Mutating a nanobody against a bacterial DUF1436 family protein

The target is a bacterial DUF1436 family protein, possibly a single domain of it: MYNDKDLVQLYFRKDRDILIIGSRTWDGPYKTCGFPTIVPYTTSNEILGKLIVDHFSRVDSFTSKDENANFFKELKGMSSWRKFAQAVGLICVWKTHHEYEMIYNVRNSDNSFSPDGKHCSHLSICSSEELIGAKAKELMGLQQEDTKSM

The starting nanobody, numbered sequentially along the chain rather than by an antibody scheme: DVQLVESGGGLVQAGGSLRVSCAASGRTSSIYATGWFRQAPGKEREFVAAINWSDDSTYYADSVKGRFTISRDSAKNTVYLQMNSLKPEDTAVYYCAAARYIIIDLGDDDEYYKYWGQGTQVTVSS

Computed backbone of the complex, before any changes:
Amino acid sequence: MYNDKDLVQLYFRKDRDILIIGSRTWDGPYKTCGFPTIVPYTTSNEILGKLIVDHFSRVDSFTSKDENANFFKELKGMSSWRKFAQAVGLICVWKTHHEYEMIYNVRNSDNSFSPDGKHCSHLSICSSEELIGAKAKELMGLQQEDTKSM
Amino acid sequence: DVQLVESGGGLVQAGGSLRVSCAASGRTSSIYATGWFRQAPGKEREFVAAINWSDDSTYYADSVKGRFTISRDSAKNTVYLQMNSLKPEDTAVYYCAAARYIIIDLGDDDEYYKYWGQGTQVTVSS
Repeated sequence: MYNDKDLVQLYFRKDRDILIIGSRTWDGPYKTCGFPTIVPYTTSNEILGKLIVDHFSRVDSFTSKDENANFFKELKGMSSWRKFAQAVGLICVWKTHHEYEMIYNVRNSDNSFSPDGKHCSHLSICSSEELIGAKAKELMGLQQEDTKSM
Repeated sequence: DVQLVESGGGLVQAGGSLRVSCAASGRTSSIYATGWFRQAPGKEREFVAAINWSDDSTYYADSVKGRFTISRDSAKNTVYLQMNSLKPEDTAVYYCAAARYIIIDLGDDDEYYKYWGQGTQVTVSS
């Protein structure tokens, strides 16, 4: 039996911005839903945490009509998933009745994302918004710039 | 699928007032931010003002604070820019722009606005 887990995804570009979007599943993989919020990468931990919580508050209201697979195309120059995925890192934030679980993801060669298997955070569901934001930013800080410009 | 049409531009004397409007049509239910930008001949396009549709919070460039007011009429899907105490330096083509996501603290960066109107000319004579 599945846990009733909710998902919020954080797509980030270091030294630029964070895109926040909720996801829901009905009978298969989770699908991005609704509209995103975008903030500077330097946004405060408290504001980031509040936005994460706000996005979780919307998840139960989504229906299949709210699926938004093309959310990334609203950003200038992001015409395809490949282009977007190559520009961003990903933190998956999972919520249950008891905790938030934040998982650092790595981009695979096919431009999908998977957990790195090493880096996650677990927080009580009662954690403050400031702590939630702080832990998300801590995981984002793990991203290493590769040498693509060289 | 979102169209923006500016109106209300024209010629006005220095010290005068003018209101420009931005009417949105098409798939407007997901517009969450509208901004005004302007471009004078030979200059880069610059931010003027923005409003979030969710809470009507507003932001202004320093050069227009206290003189310009952005507002919204949700019933008409229209955003207004009231321009008072106009100066010759305010002469420009004024563009409205819209985004279909919530923008926080990035609203002065035109890269975050996907939808643009054609512009309306505002000319302030001395």

All structures and outcomes here are computed predictions, and none has been tested in the laboratory.

1. Q: What does glutamine in place of Tyr32, in the nanobody's CDR1, do?

A: The variant is predicted to bind better and becomes the running best. Both side chains rest against Phe35 in a target loop, so this contact does not seem to need an aromatic partner. The contacts leave the gain itself unexplained.

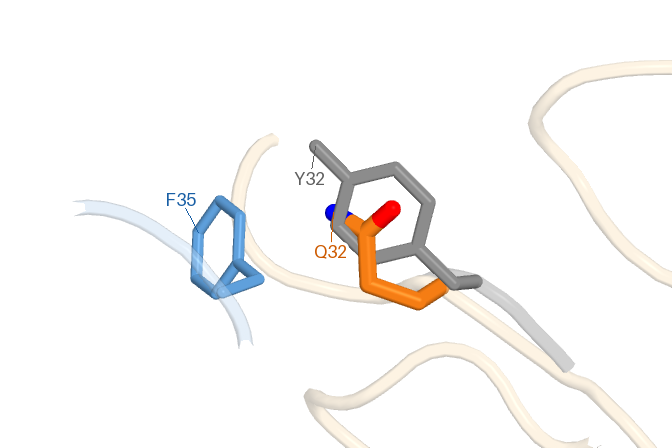
Glutamine in place of Tyr32 beside target Phe35, with the old side chain gray, the new one orange and target residues blue. Dashes in these pictures mark polar contacts in a single prediction; the text goes by what most predictions agree on, which may be fewer bonds.

2. Q: How does phenylalanine in place of Ile104, in CDR3, fare?

A: It is predicted to bind far worse and is dropped. Ile104 hydrogen-bonds backbone to backbone with Ile38 in a target strand, while touching the target's Thr37, Val39 and helix residue Leu51. Phenylalanine keeps these contacts, and nanobody Tyr101 even gains a hydrogen bond to the backbone of target Glu74. No lost contact accounts for the result, though the ring may be too bulky here.

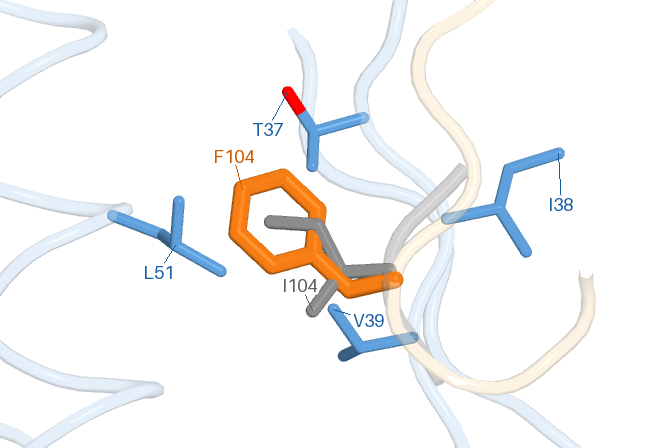
Phenylalanine in place of Ile104, with target Thr37, Ile38, Val39 and Leu51.

3. Q: What about valine in place of Ile104?

A: Predicted binding is about the same, so isoleucine stays. Valine preserves the backbone bond to target Ile38 and the contact with Val39, but no longer reaches Thr37 or Leu51. The site appears to accept a smaller branched side chain more readily than a ring.

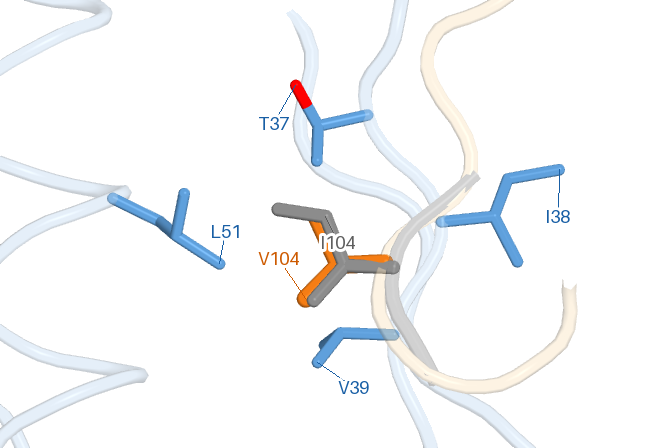
Valine in place of Ile104, with target Thr37, Ile38, Val39 and Leu51.

4. Q: What follows from threonine in place of Ile102 and tyrosine in place of Leu106, both in CDR3?

A: The pair is predicted to bind far worse and is discarded. In the running best, Ile102 forms backbone hydrogen bonds with target Pro36 and Ile38 and touches Thr37, while Leu106 lies against Ile38, Val39 and Pro40. The variant has no reliably modelled position on the target. Added polarity or added bulk could disturb this largely hydrophobic stretch, but neither mutation can be singled out.

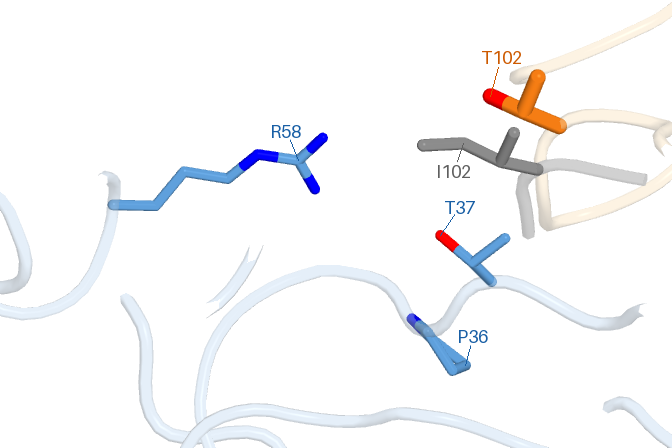
Threonine in place of Ile102, overlaid on the earlier design's pose, with target Pro36, Thr37 and Arg58.

5. Q: What is the effect of aspartate in place of Tyr101, in CDR3?

A: Predicted binding is far worse, and the mutation is set aside. Tyr101 nestles among the target's Pro36, Ile38, Glu74 and Leu75, whereas the variant cannot be placed with confidence. A short, negative side chain probably suits neither the hydrophobic neighbours nor the acidic Glu74.

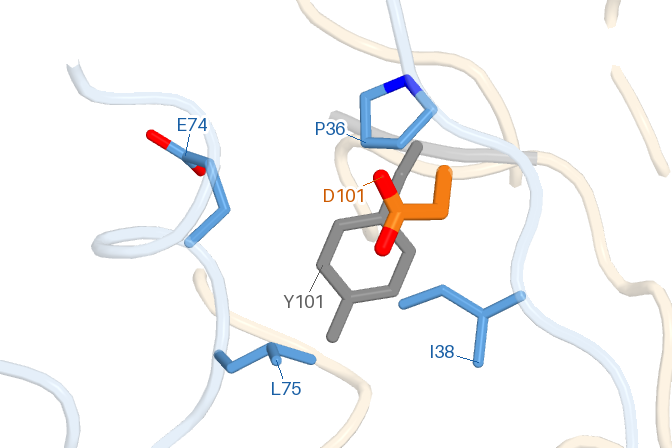
Aspartate in place of Tyr101, overlaid on the earlier design's pose, with target Pro36, Ile38, Glu74 and Leu75.

6. Q: How does tyrosine in place of Ile104 compare with the running best?

A: This variant is predicted to bind far worse and is not kept. It retains the backbone bond to target Ile38 and still touches Val39, but trades Thr37 and Leu51 for Ile47. As with phenylalanine, the ring seems to fit less well than a compact aliphatic group.

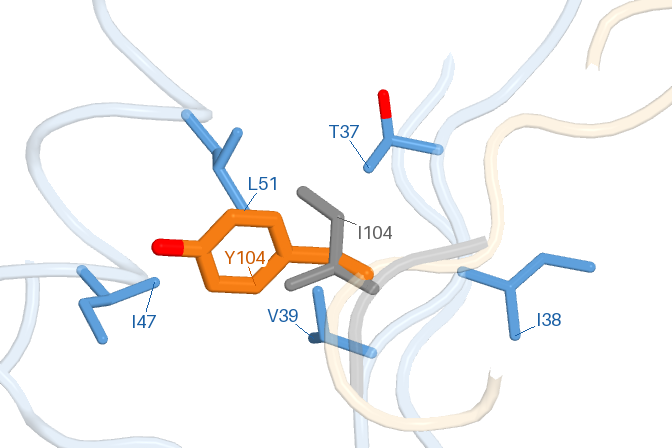
Tyrosine in place of Ile104, with target Thr37, Ile38, Val39, Ile47 and Leu51.

7. Q: What happens with proline in place of Ile102?

A: The variant is predicted to bind far worse, so Ile102 remains. No dependable pose emerges. Proline lacks an amide hydrogen and constrains the chain, which would likely disrupt the backbone pairing of this position with target Pro36 and Ile38.

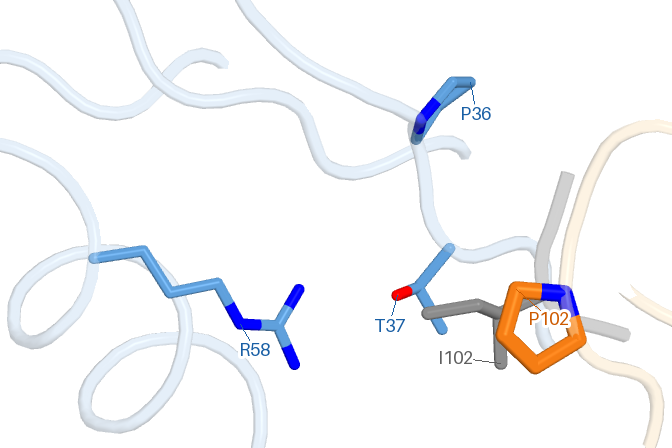
Proline in place of Ile102, overlaid on the earlier design's pose, with target Pro36, Thr37 and Arg58.

8. Q: What does serine in place of Ala99, in CDR3, do?

A: It is predicted to bind better and joins Gln32 in the running best. Alanine has no lasting contact with the target, and serine only grazes Glu74 in a target helix. Nearby, nanobody Arg100 gains a backbone hydrogen bond to Glu74, and Tyr101 reaches target Leu19 and bonds to the backbone of Phe71. Nanobody Lys114 loses its bond to the backbone of target Lys73. The benefit may be indirect, through a resettling of the loop.

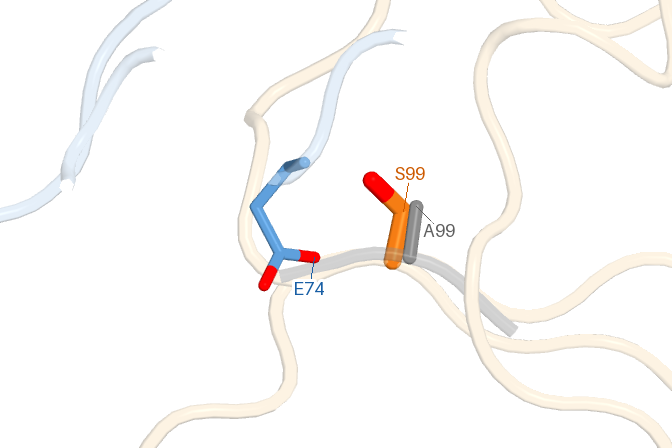
Serine in place of Ala99, beside target Glu74.

9. Q: And histidine in place of Tyr101?

A: Histidine is predicted to bind far worse and is passed over. It keeps the contacts with target Pro36, Ile38, Glu74 and Leu75 and the bond to the Phe71 backbone. However, it loses Leu19, and nanobody Ile103 loses touch with target Ile38. As with aspartate, the side chain may be too polar for this site.

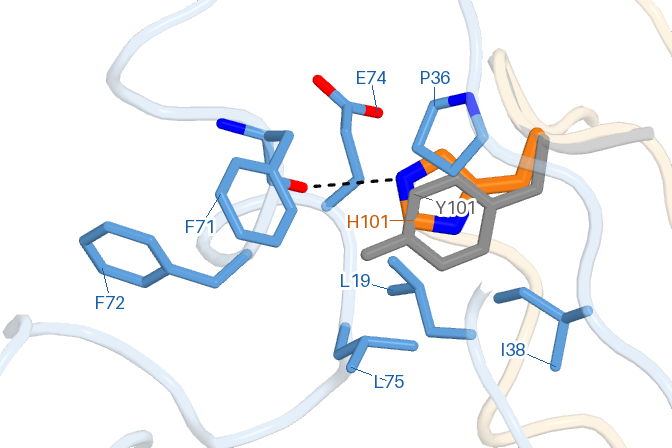
Histidine in place of Tyr101, with target residues including Leu19, Pro36, Ile38, Phe71, Glu74 and Leu75.

10. Q: What comes of leucine in place of Tyr101 together with arginine in place of Lys114, both in CDR3?

A: Together they are predicted to bind better, and both enter the running best. Leucine still touches target Pro36, Ile38 and Glu74, but gives up Leu19, Leu75 and the bond to Phe71. Where lysine only leans on Glu74, arginine forms a salt bridge with it and also touches target Lys73. Nanobody Glu111 gains a backbone bond with target Lys76, while Tyr115 loses its hydrogen bond to Glu74. A hydrophobic side chain at 101 and a new charge pair could each help, and the credit cannot be divided.

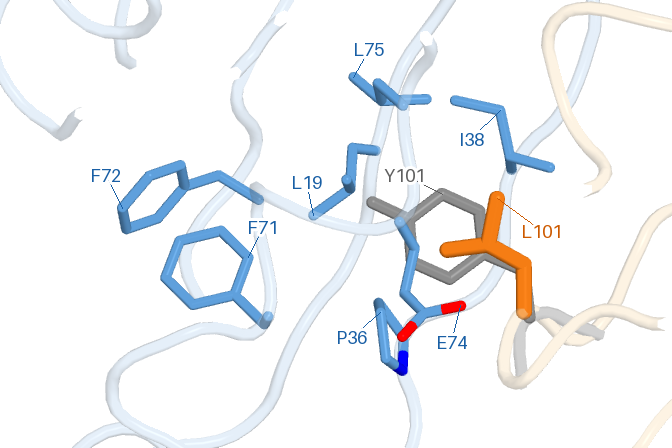
Leucine in place of Tyr101, with target residues including Leu19, Pro36, Ile38, Phe71, Glu74 and Leu75.

11. Q: How do threonine in place of Ser30, in CDR1, and glycine in place of Trp53, in CDR2, fare?

A: Predicted binding hardly moves, and neither is carried forward. Threonine touches target Phe35 as serine does. Position 53 has no persistent target contact with either residue, which may be why losing so large a side chain is tolerated.

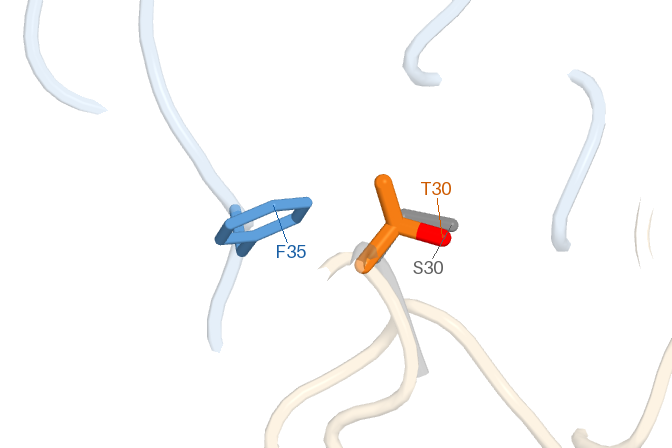
Threonine in place of Ser30, beside target Phe35.

12. Q: What is the effect of asparagine in place of Arg100, in CDR3?

A: The variant is predicted to bind about equally well, and arginine stays. Both residues lie against target Glu74 and bond to it through their backbone, and asparagine adds a side-chain hydrogen bond. A positive charge here thus appears dispensable.

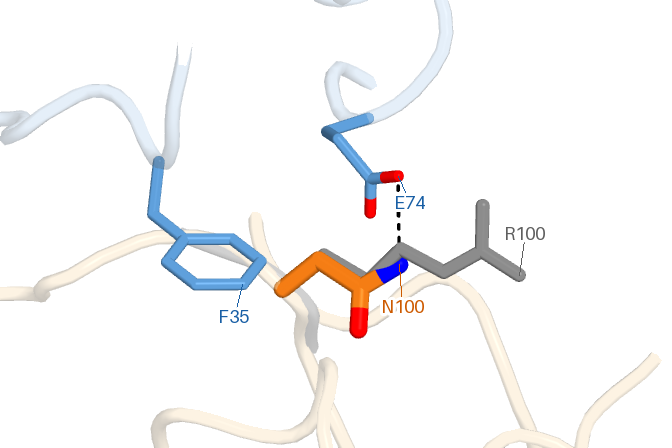
Asparagine in place of Arg100, with target Phe35 and Glu74.

13. Q: What happens with aspartate in place of Glu111, in CDR3?

A: There is little change in predicted binding, so Glu111 is retained. Glutamate forms salt bridges with target Arg13 and Arg16 and a backbone bond with Lys76, but sits near the like-charged Asp17. Aspartate keeps Arg16, loses Arg13 and the backbone bond, forms a salt bridge with Lys76 and no longer crowds Asp17. Elsewhere, nanobody Arg100 gains a salt bridge to target Glu74, and Arg114 leaves target Lys73. These exchanges seem to cancel.

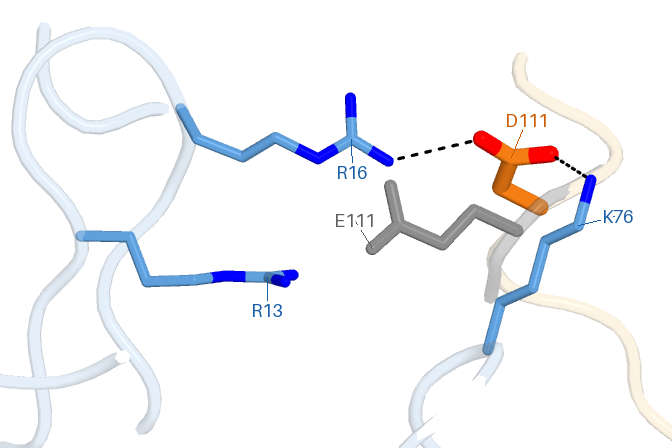
Aspartate in place of Glu111, with target Arg13, Arg16 and Lys76.

14. Q: What about tryptophan in place of both Gln32 and Ile104?

A: This double mutation is predicted to bind far worse and is dropped. Trp32 still touches target Phe35. Trp104 keeps Ile38 and Val39 but, like tyrosine, exchanges Thr37 and Leu51 for Ile47. The other rings tried at 104 make it the likelier cause, although Trp32 may contribute.

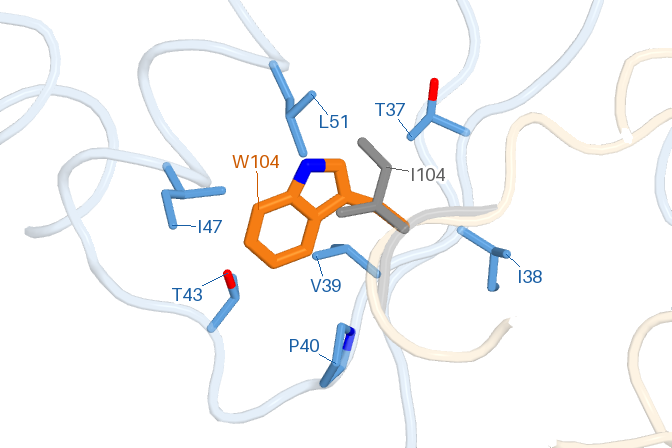
Tryptophan in place of Ile104, with target residues including Thr37, Ile38, Val39, Ile47 and Leu51.

15. Q: How does valine in place of Ile102 compare?

A: It is predicted to bind much the same, leaving the running best unchanged. Valine loses the contact with target Phe35 but keeps Thr37 and the backbone bonds to Pro36 and Ile38. Read alongside proline, this suggests that the backbone pairing matters more than side-chain reach.

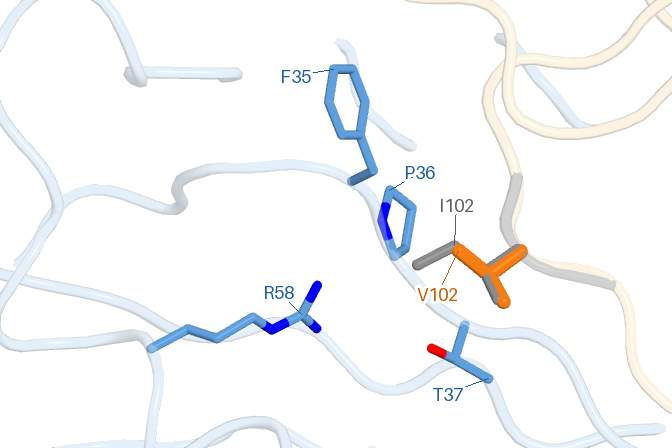
Valine in place of Ile102, with target Phe35, Pro36, Thr37 and Arg58.

16. Q: What follows from tyrosine in place of Gln32 and lysine in place of Arg114?

A: Restoring these starting residues gives a variant predicted to bind worse, and it is not adopted. Tyrosine touches target Phe35 as glutamine does, while lysine loses the Glu74 salt bridge and the Lys73 contact. Nanobody Arg100 gains contact with Phe35 but loses its backbone bond to Glu74. Since Gln32 helps on its own in the first variant, the decline cannot be pinned on position 114 alone.

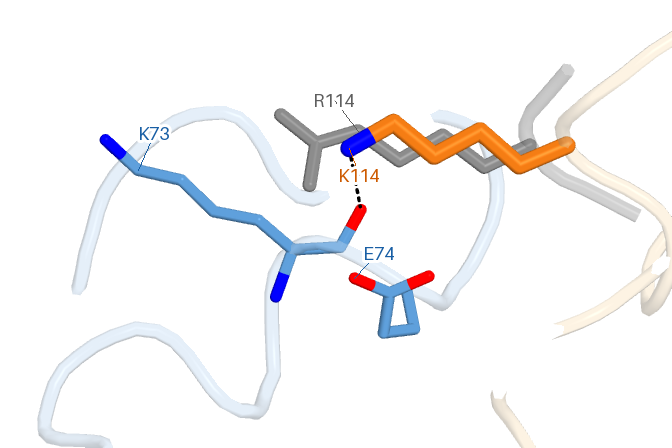
Lysine in place of Arg114, with target Lys73 and Glu74.

17. Q: What do methionine in place of Ser29, in CDR1, and glycine in place of Ile103, in CDR3, do?

A: They are predicted to bind far worse and are discarded. Serine's faint contact with target Phe35 disappears, and glycine only skims Thr37, Ile38 and Val39, where isoleucine rests against Ile38. Among other shifts, nanobody Gln32 loses Phe35, Ile104 swaps side contact with Thr37 for Ile38, and Arg100 trades its backbone bond to Glu74 for a salt bridge. Glycine may loosen the segment that pairs with the target strand, but neither mutation is tested alone.

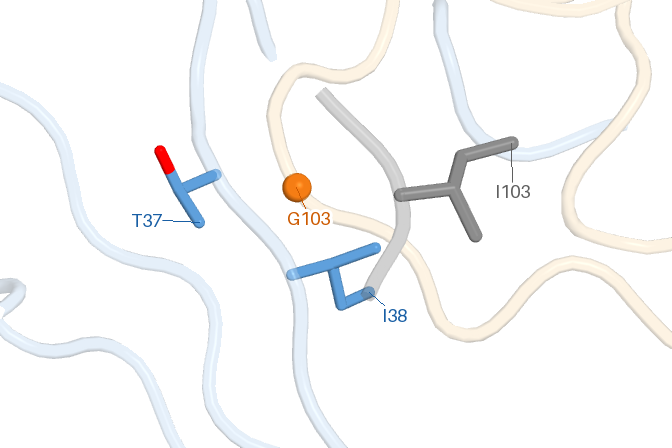
Glycine in place of Ile103, with target Thr37 and Ile38.

The best design overall carries Gln32, Ser99, Leu101 and Arg114. It has a confidently modelled interface and is predicted to bind far better than the start.

Its sequence: DVQLVESGGGLVQAGGSLRVSCAASGRTSSIQATGWFRQAPGKEREFVAAINWSDDSTYYADSVKGRFTISRDSAKNTVYLQMNSLKPEDTAVYYCAASRLIIIDLGDDDEYYRYWGQGTQVTVSS

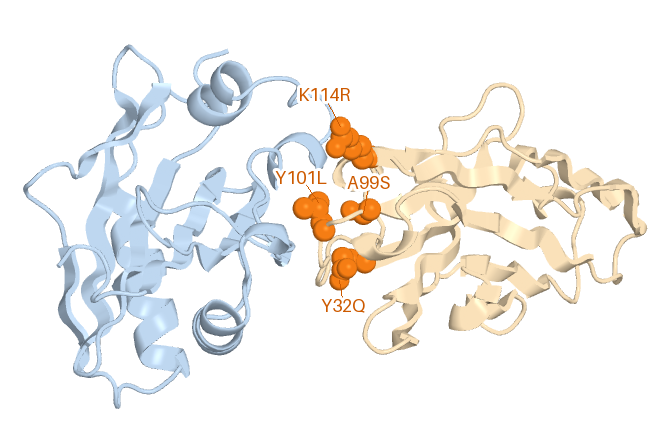
The final complex, with the target pale blue, the nanobody pale orange and side chains that differ from the start as orange spheres.

The predictions favor a CDR3 that lies along target Pro36 to Pro40, with backbone hydrogen bonds from nanobody positions 102 and 104. Isoleucine or valine suits either position, and the best design keeps hydrophobic Ile103 and Leu106 against the same strand. Position 101 appears to need a largely hydrophobic side chain, tyrosine or leucine, against target Pro36 and Ile38.

Around this core, the predictions favor serine at nanobody position 99, glutamine at 32 beside target Phe35 and, together with Leu101, arginine at 114 facing target Glu74. Either acidic residue serves at 111 near target Arg16, and arginine or asparagine at 100. Nanobody Tyr112, never varied, touches target Asp17, Ile38 and Leu75.

The predictions argue against aromatic rings at 104, proline at 102, and aspartate or histidine at 101. Glycine at 103, threonine at 102 and tyrosine at 106 are also suspect, though each is seen only alongside another mutation.